The starting design is an antibody Fv modelled against a response regulator from Pseudomonadota, possibly a single domain of that protein. Its heavy chain lies across two helical stretches of the target, while its light chain makes largely polar contacts with the neighbouring loops.

Target sequence: MQIGVDCNLAVGNWRIFVLDTDEIGRMAVQFMLHDEYETHEIASLQAAVAKAQDWPPDLIILGEALLDDGRLTVEMVSEQFPNARLMLVVGEARSALSQPVISKGFVFLHKPLRLEDVRAKVAAVLQN

Starting design: VH: EVQLVQSGAEVKKPGSSVKVSCKASGGTFSYLAISWVRQAPGQGLEWMGGIFPLLDTVNYAQKFQGRVTITADESTSTAYMELSSLRSEDTAVYYCARQLGYPGPFASWGQGTLVTVSS VL: NFMLTQPHSVSESPGKTVTISCTRSSGSDRRMDVYWYQQRPGSAPTTVIYRNDKRASGVPDRFSGSIDSSSNSASLTISGLKTEDEADYYCQSYDNSFKSYVFGGGTKLTVL

Folding the sequences together gives this model.
Amino acid sequence: MQIGVDCNLAVGNWRIFVLDTDEIGRMAVQFMLHDEYETHEIASLQAAVAKAQDWPPDLIILGEALLDDGRLTVEMVSEQFPNARLMLVVGEARSALSQPVISKGFVFLHKPLRLEDVRAKVAAVLQN
Amino acid sequence: EVQLVQSGAEVKKPGSSVKVSCKASGGTFSYLAISWVRQAPGQGLEWMGGIFPLLDTVNYAQKFQGRVTITADESTSTAYMELSSLRSEDTAVYYCARQLGYPGPFASWGQGTLVTVSS
Amino acid sequence: NFMLTQPHSVSESPGKTVTISCTRSSGSDRRMDVYWYQQRPGSAPTTVIYRNDKRASGVPDRFSGSIDSSSNSASLTISGLKTEDEADYYCQSYDNSFKSYVFGGGTKLTVL
């Protein structure tokens, strides 16, 4: 039975960081999600960590460009946001290479991104 | 795999200060948020404050604001907590802990440092 | 800061199930995010549960966490209780308004 507005409204909106050095990519994801979630696009790990001090996220959608210089790993990013779920956006080259190497438990968004696919996967990840 | 080793026990007089060190090994020090937690005999855990070198930020619990100073030395991978104007109520075990993220759990804990304040 | 209230002690026999509660005062509008720690005598605490219901690495399946938003509370449940589970248990949450952590008062679990 639906309990009026108490349980759902008490939880509040889900908070999402779209974390990517690729400005076009992160804006696209933000636009796909901003109607349903409180979504912020962020260009660097340091900025995301600073924002989380005041505004902790529930989900990080991590763009592969952030990983390109080899200084950061998915595991390092995950450790900085232990209260958040993590999804990874990957292109064709990284999709072919990364799946055998990336540890299980991460959900992937494969480029080119489609609105309905992105929204469905985000909803599913947040239910966990 | 981050390990935290603290300085040894201290006995202090009321009105003095104590400075406890916490040396980290493993991980990259600037990415380690370090919190300080104390536990008086027979009592629970009490958060005192924390430092996050990556952001060059320090936060203190309201109760300790003005008496506690938390610092870090990246060259030695060591965090410090200094508590001033000691009182007998400050007798406690003082822990440092590596905080995963912000906010997040305290994943690695130091062994604790007993500070006894007695006249 | 808000407060986190835990029972002072709980006890139960080996093999049984025990539940430890953690109730947040009405001082926060935030969704509960609760961490649970185990502390054996003479030892530093270790993490058992984070994000309300996720087990830390190496923690047995018999430890579980849950949250009840309507009563503003969280619970740590230990099934198949073992004598090694005898310890103090603390809940913890972050207070965004004060950028600070709050611990519950702790619960002593005795396994008889």

Binder residues carry H: or L: for the heavy or light chain and are numbered sequentially along each, not by an antibody scheme; target residues have no prefix. In CDR-H2, H:F52, H:L54 and H:L55 gather around V49. CDR-H3 covers P82 and holds E79 through a salt bridge from H:R98 and a backbone hydrogen bond from H:G101. L:R31 and L:K99 pair with the acidic D58 and D54. Nothing here is measured in a laboratory: the structures are predicted, and each effect is judged by how the model rates the interface.

The first design carries H:Y31→R, replacing a CDR-H1 tyrosine whose backbone hydrogen-bonds to Q80. It scores below the starting design and is set aside. The model gives no reliable placement for the variant. Since arginine offers the same backbone, the loss probably comes from trading an aromatic ring for a flexible, charged side chain.

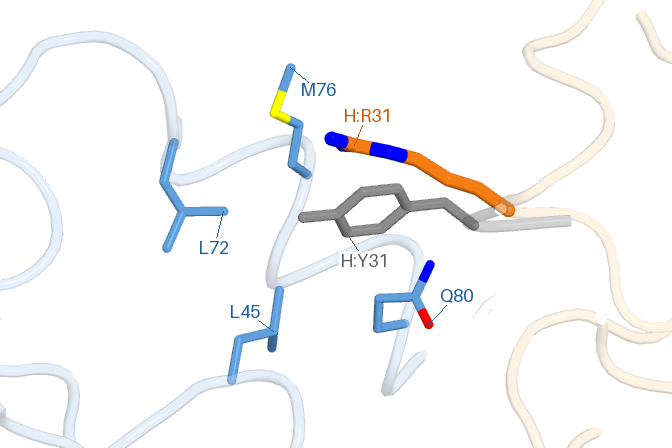
H:Y31→R beside L45, L72, M76 and Q80, with the old side chain in gray, the new one in orange and target residues in blue. Only one of the repeated predictions is pictured each time, with dashes for its possible hydrogen bonds; the text follows the consensus of the predictions, so the two can differ.

In CDR-H2, H:L55→F enlarges a leucine that rests on V49, A50 and Q53. Predicted affinity is lower than for the start, so leucine stays. No trustworthy pose emerges, but a rigid ring may fit this helix face less well than a branched aliphatic group.

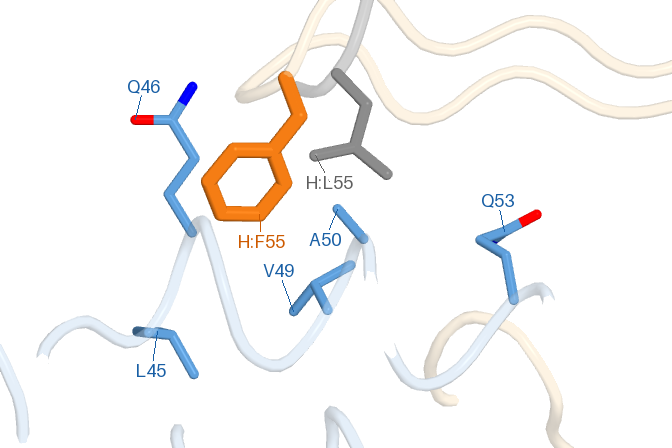
H:L55→F with target residues Q46, V49, A50 and Q53.

The mutation L:N96→R puts a long, basic side chain in CDR-L3, where asparagine lies against P56. The design ranks better and becomes the best design so far. Arginine keeps the P56 contact and H:Y31 gains one with L45, while H:P103 leaves P56, L:R31 leaves W14 and L:Y94 loses its hydrogen bond to the Q53 backbone. These exchanges do not clearly explain the gain, though a positive charge may be welcome near D54.

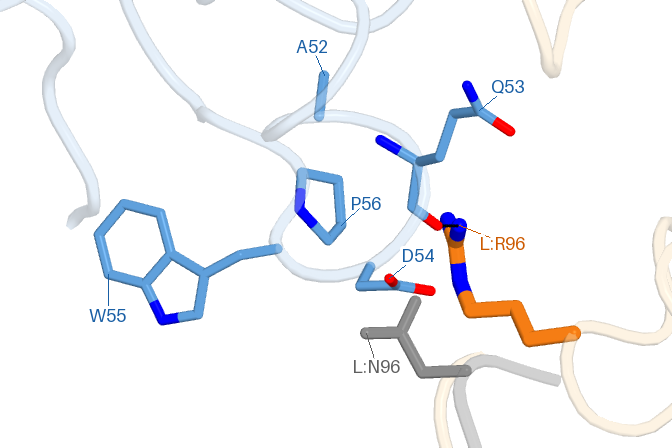
L:N96→R alongside the target segment from A52 to P56.

With L:R96 carried forward, H:F52→D swaps the phenylalanine touching V49 for a small acid. Computed binding goes down, and the mutation is dropped. The complex cannot be modelled with confidence; a plausible cause is that aspartate gives up nonpolar contact and is costly to shield from water beside a valine.

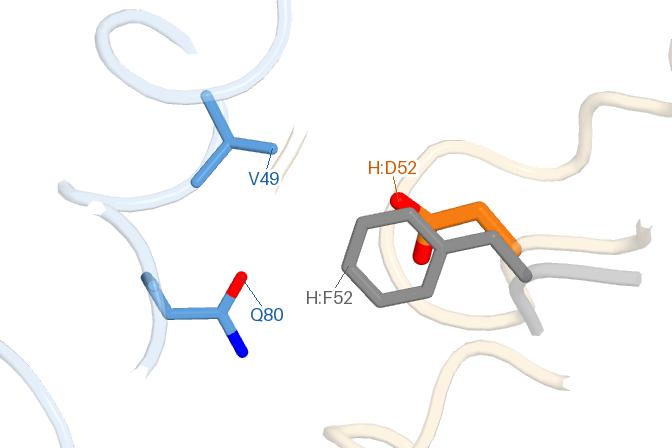
H:F52→D with target residues V49 and Q80.

In CDR-L1, L:D33→Y replaces an aspartate that only grazes N83. This design is predicted to bind more tightly than the best so far and takes its place. The tyrosine lies against N83 and hydrogen-bonds to D58. Nearby, L:Y94 contacts Q53 and regains its bond to that residue's backbone, and L:R96 bonds to the backbone of D54. The benefit may come both from the ring's larger surface and from removing a negative charge near D58.

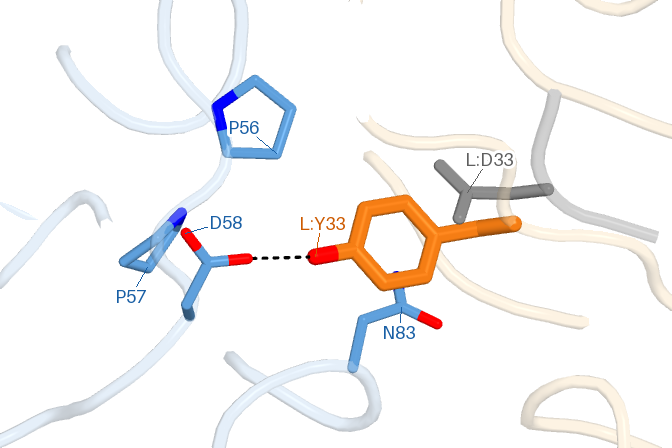
L:D33→Y among target residues P56, P57, D58 and N83.

On that background, H:P103→D alters a CDR-H3 proline that, in the current model, sits against A52 and P56. The result scores above the best design so far, and the mutation is kept. The aspartate itself merely brushes P56, P82 and N83. Around it, L:R31 reaches P56, the L:R30 backbone bonds to N8, and H:P105 loses contact with P82. L:R51 moves its packing from N83 to P82 and is no longer close to the like-charged R85. The gain may therefore be indirect, arising from a loop freed of proline's constraint or from eased repulsion.

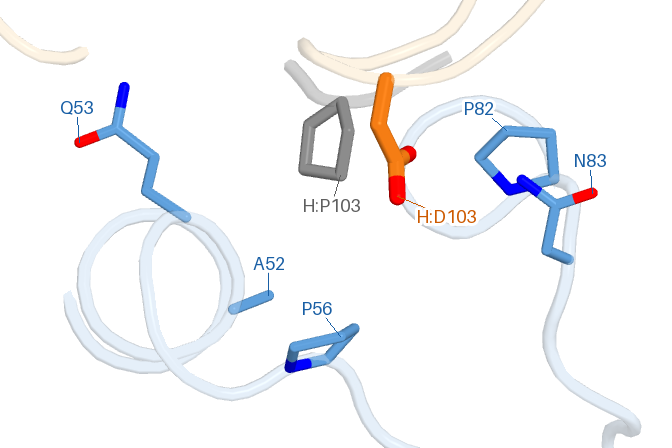
H:P103→D with target residues A52, P56, P82 and N83.

H:Y31→F removes the hydroxyl from a tyrosine that now leans on L72 and M76 while bonding to Q80 through its backbone. Predicted affinity is about the same, and tyrosine is retained. Phenylalanine preserves all these interactions, although the pose shifts and some contacts elsewhere change. Taken with the earlier arginine variant, this suggests that the ring matters here and the hydroxyl is dispensable.

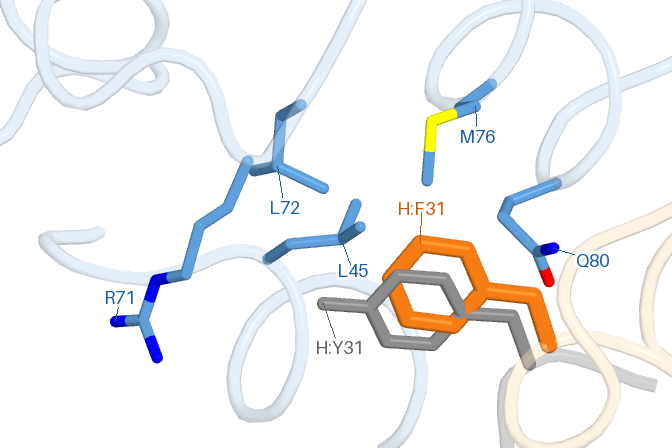
H:Y31→F near target residues L45, L72, M76 and Q80.

Another design introduces L:Y35→H at a CDR-L1 tyrosine that hydrogen-bonds to N83. It ranks far worse than the best design so far and is discarded. With no dependable structure, the cause is uncertain. Histidine can form hydrogen bonds too, but it is shorter and may be unable to reach N83.

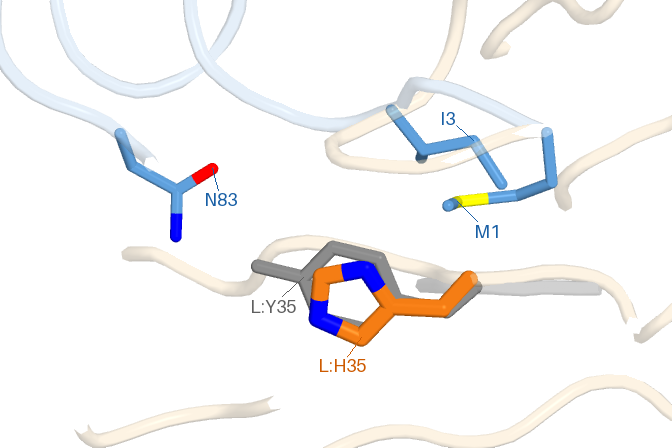
L:Y35→H laid onto the earlier design's pose, with target residues M1, I3 and N83.

H:F52→Y adds a hydroxyl to the ring that covers V49. The design scores level with the best so far, which keeps its phenylalanine. Tyrosine still covers V49 and adds a hydrogen bond to Q80, in a shifted pose that gains some contacts and loses others. The new bond may do little more than replace one to water. Set beside the aspartate variant, this points to packing on V49 as the position's main job.

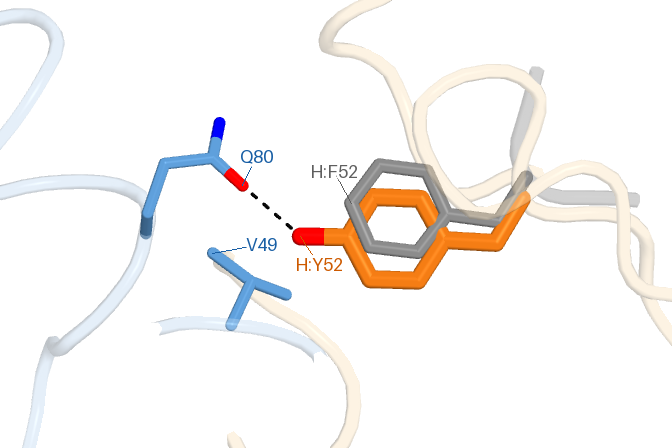
H:F52→Y beside target residues V49 and Q80.

In CDR-H3, H:Y102→R replaces a tyrosine that presses on A52 and Q53 and hydrogen-bonds to the Q53 backbone. Computed binding goes down sharply, and the mutation is not kept. Arginine maintains both interactions with Q53 but touches P56 instead of A52. The pose moves, and L:R31 loses its own contact with P56 and a bond to the N13 backbone. A long cation may suit the small nonpolar surface of A52 poorly and disturb the already basic light-chain loops.

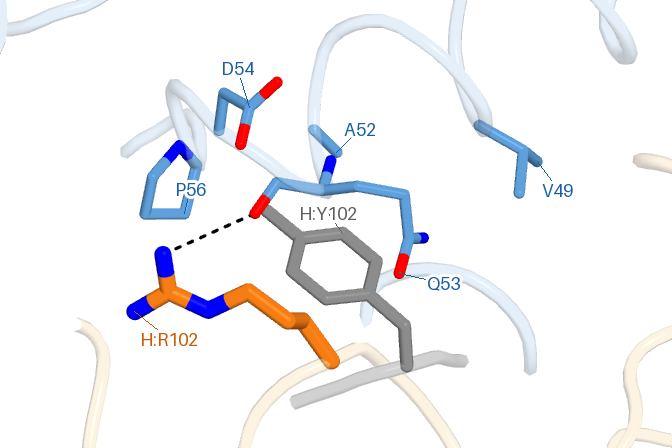
H:Y102→R with target residues A52, Q53, D54 and P56.

L:Y33→H puts a smaller ring in place of the tyrosine, which by now lies against I3, G4, V5 and N83. The ranking is essentially unchanged, and tyrosine remains. In a shifted pose, histidine keeps only the N83 contact. Packing on the target's N-terminal stretch thus seems to add little; what both rings share, unlike the original aspartate, is firm contact with N83 without a negative charge.

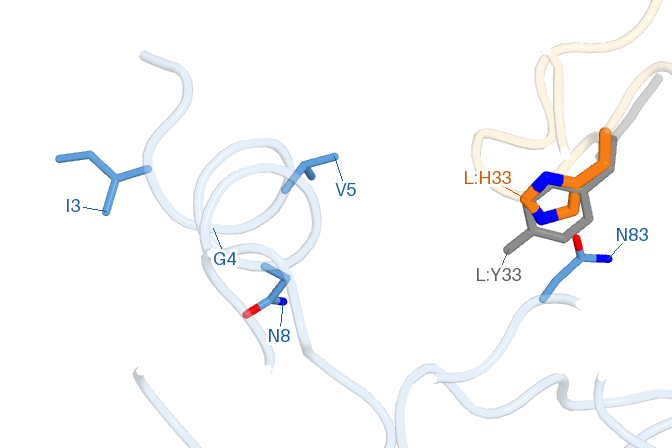
L:Y33→H with target residues I3, G4, V5 and N83.

H:Y102→V puts a short, branched side chain where tyrosine contacts A52 and Q53 and bonds to the Q53 backbone. Predicted affinity is higher, making this the best design so far. Valine gives up the hydrogen bond but still touches both residues, and L:R96 gains a bond to the A52 backbone. Arginine at H:102 keeps the Q53 bond and fares much worse, so compact nonpolar contact with A52 appears to count for more, perhaps also by leaving room for L:R96.

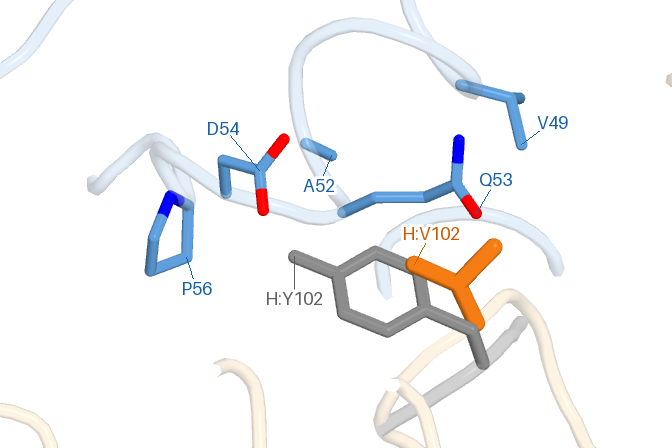
H:Y102→V with target residues V49, A52, Q53 and P56.

With H:V102 in place, H:L55→F is applied to a leucine that now spans Q46, V49, A50 and Q53. This design is predicted to bind far more weakly, so leucine is kept. The model again settles on no convincing pose. A loss on two different backgrounds suggests that the site selects for shape and that hydrophobicity alone is not enough.

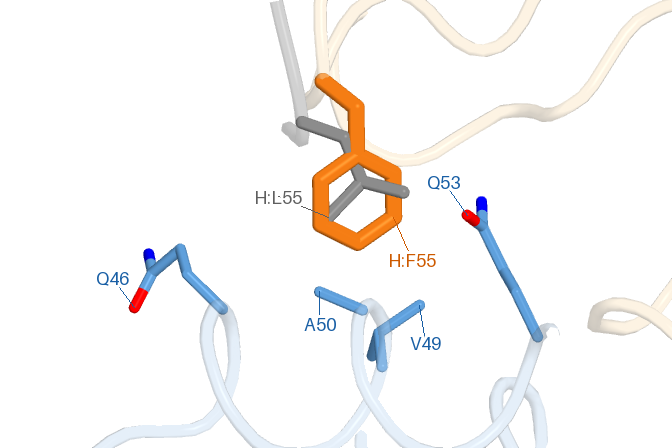
H:L55→F shown with Q46, V49, A50 and Q53 of the target.

Next door, H:L54→H changes a leucine that nestles against Q46 and V49 and bonds to Q46 through its backbone. The design scores far below the best so far and is set aside. The backbone bond survives, but the side-chain packing disappears. As the pose shifts, H:L55 loses Q53, H:L100 loses E79, and L:R96 loses its A52 bond and approaches the like-charged R15. New hydrogen bonds from H:D103 and L:Y94 evidently do not compensate. Leucine probably helps seat the whole binder in a way the polar ring cannot.

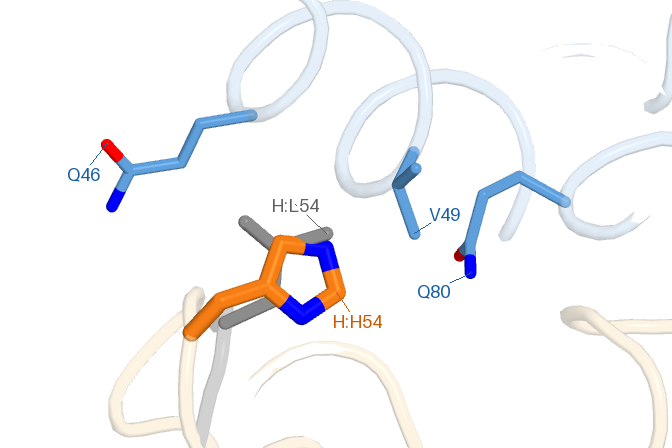
H:L54→H with target residues Q46, V49 and Q80.

L:D53→K reverses a charge in CDR-L2, at a position with no consistent contact to the target. Computed binding holds roughly steady, and the mutation is not adopted. The pose shifts, but lysine finds no lasting partner either, so this charge probably lies too far from the target to matter much.

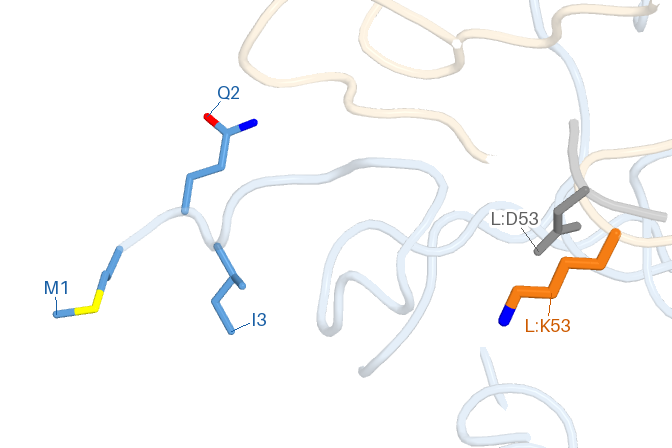
L:D53→K with target residues M1, Q2 and I3.

The best design overall combines L:N96→R, L:D33→Y, H:P103→D and H:Y102→V. It ranks far better than the start, and its interface is predicted with confidence.

Final design: VH: EVQLVQSGAEVKKPGSSVKVSCKASGGTFSYLAISWVRQAPGQGLEWMGGIFPLLDTVNYAQKFQGRVTITADESTSTAYMELSSLRSEDTAVYYCARQLGVDGPFASWGQGTLVTVSS VL: NFMLTQPHSVSESPGKTVTISCTRSSGSDRRMYVYWYQQRPGSAPTTVIYRNDKRASGVPDRFSGSIDSSSNSASLTISGLKTEDEADYYCQSYDRSFKSYVFGGGTKLTVL

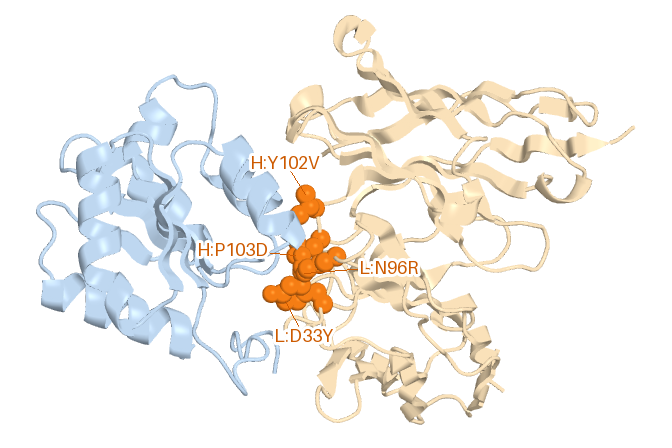
The whole final complex, with the target in pale blue, the binder in pale orange and the side chains that differ from the start as orange spheres.

Against this target, the predictions favor closely fitted nonpolar side chains along the helix from Q46 to Q53: leucines at H:54 and H:55, phenylalanine or tyrosine at H:52, and a compact valine at H:102. They also favor an aromatic ring at H:31, over L72 and M76. H:R98, H:L100, H:G101 and H:P105 hold E79 and P82 in the final model, although no mutation tests them. At H:103, aspartate is preferred to proline despite making little direct contact.

On the light chain, the favored arrangement meets N83 with a tyrosine at L:35 and a tyrosine or histidine at L:33. An arginine at L:96 bonds to the backbone of A52 and Q53, while the unvaried L:R31 and L:K99 pair with D58 and D54. The predictions argue against arginine at H:31 or H:102, aspartate at H:52 or L:33, phenylalanine at H:55, and histidine at H:54 or L:35. On the helical surface, they reward a well-shaped nonpolar contact more than an extra hydrogen bond.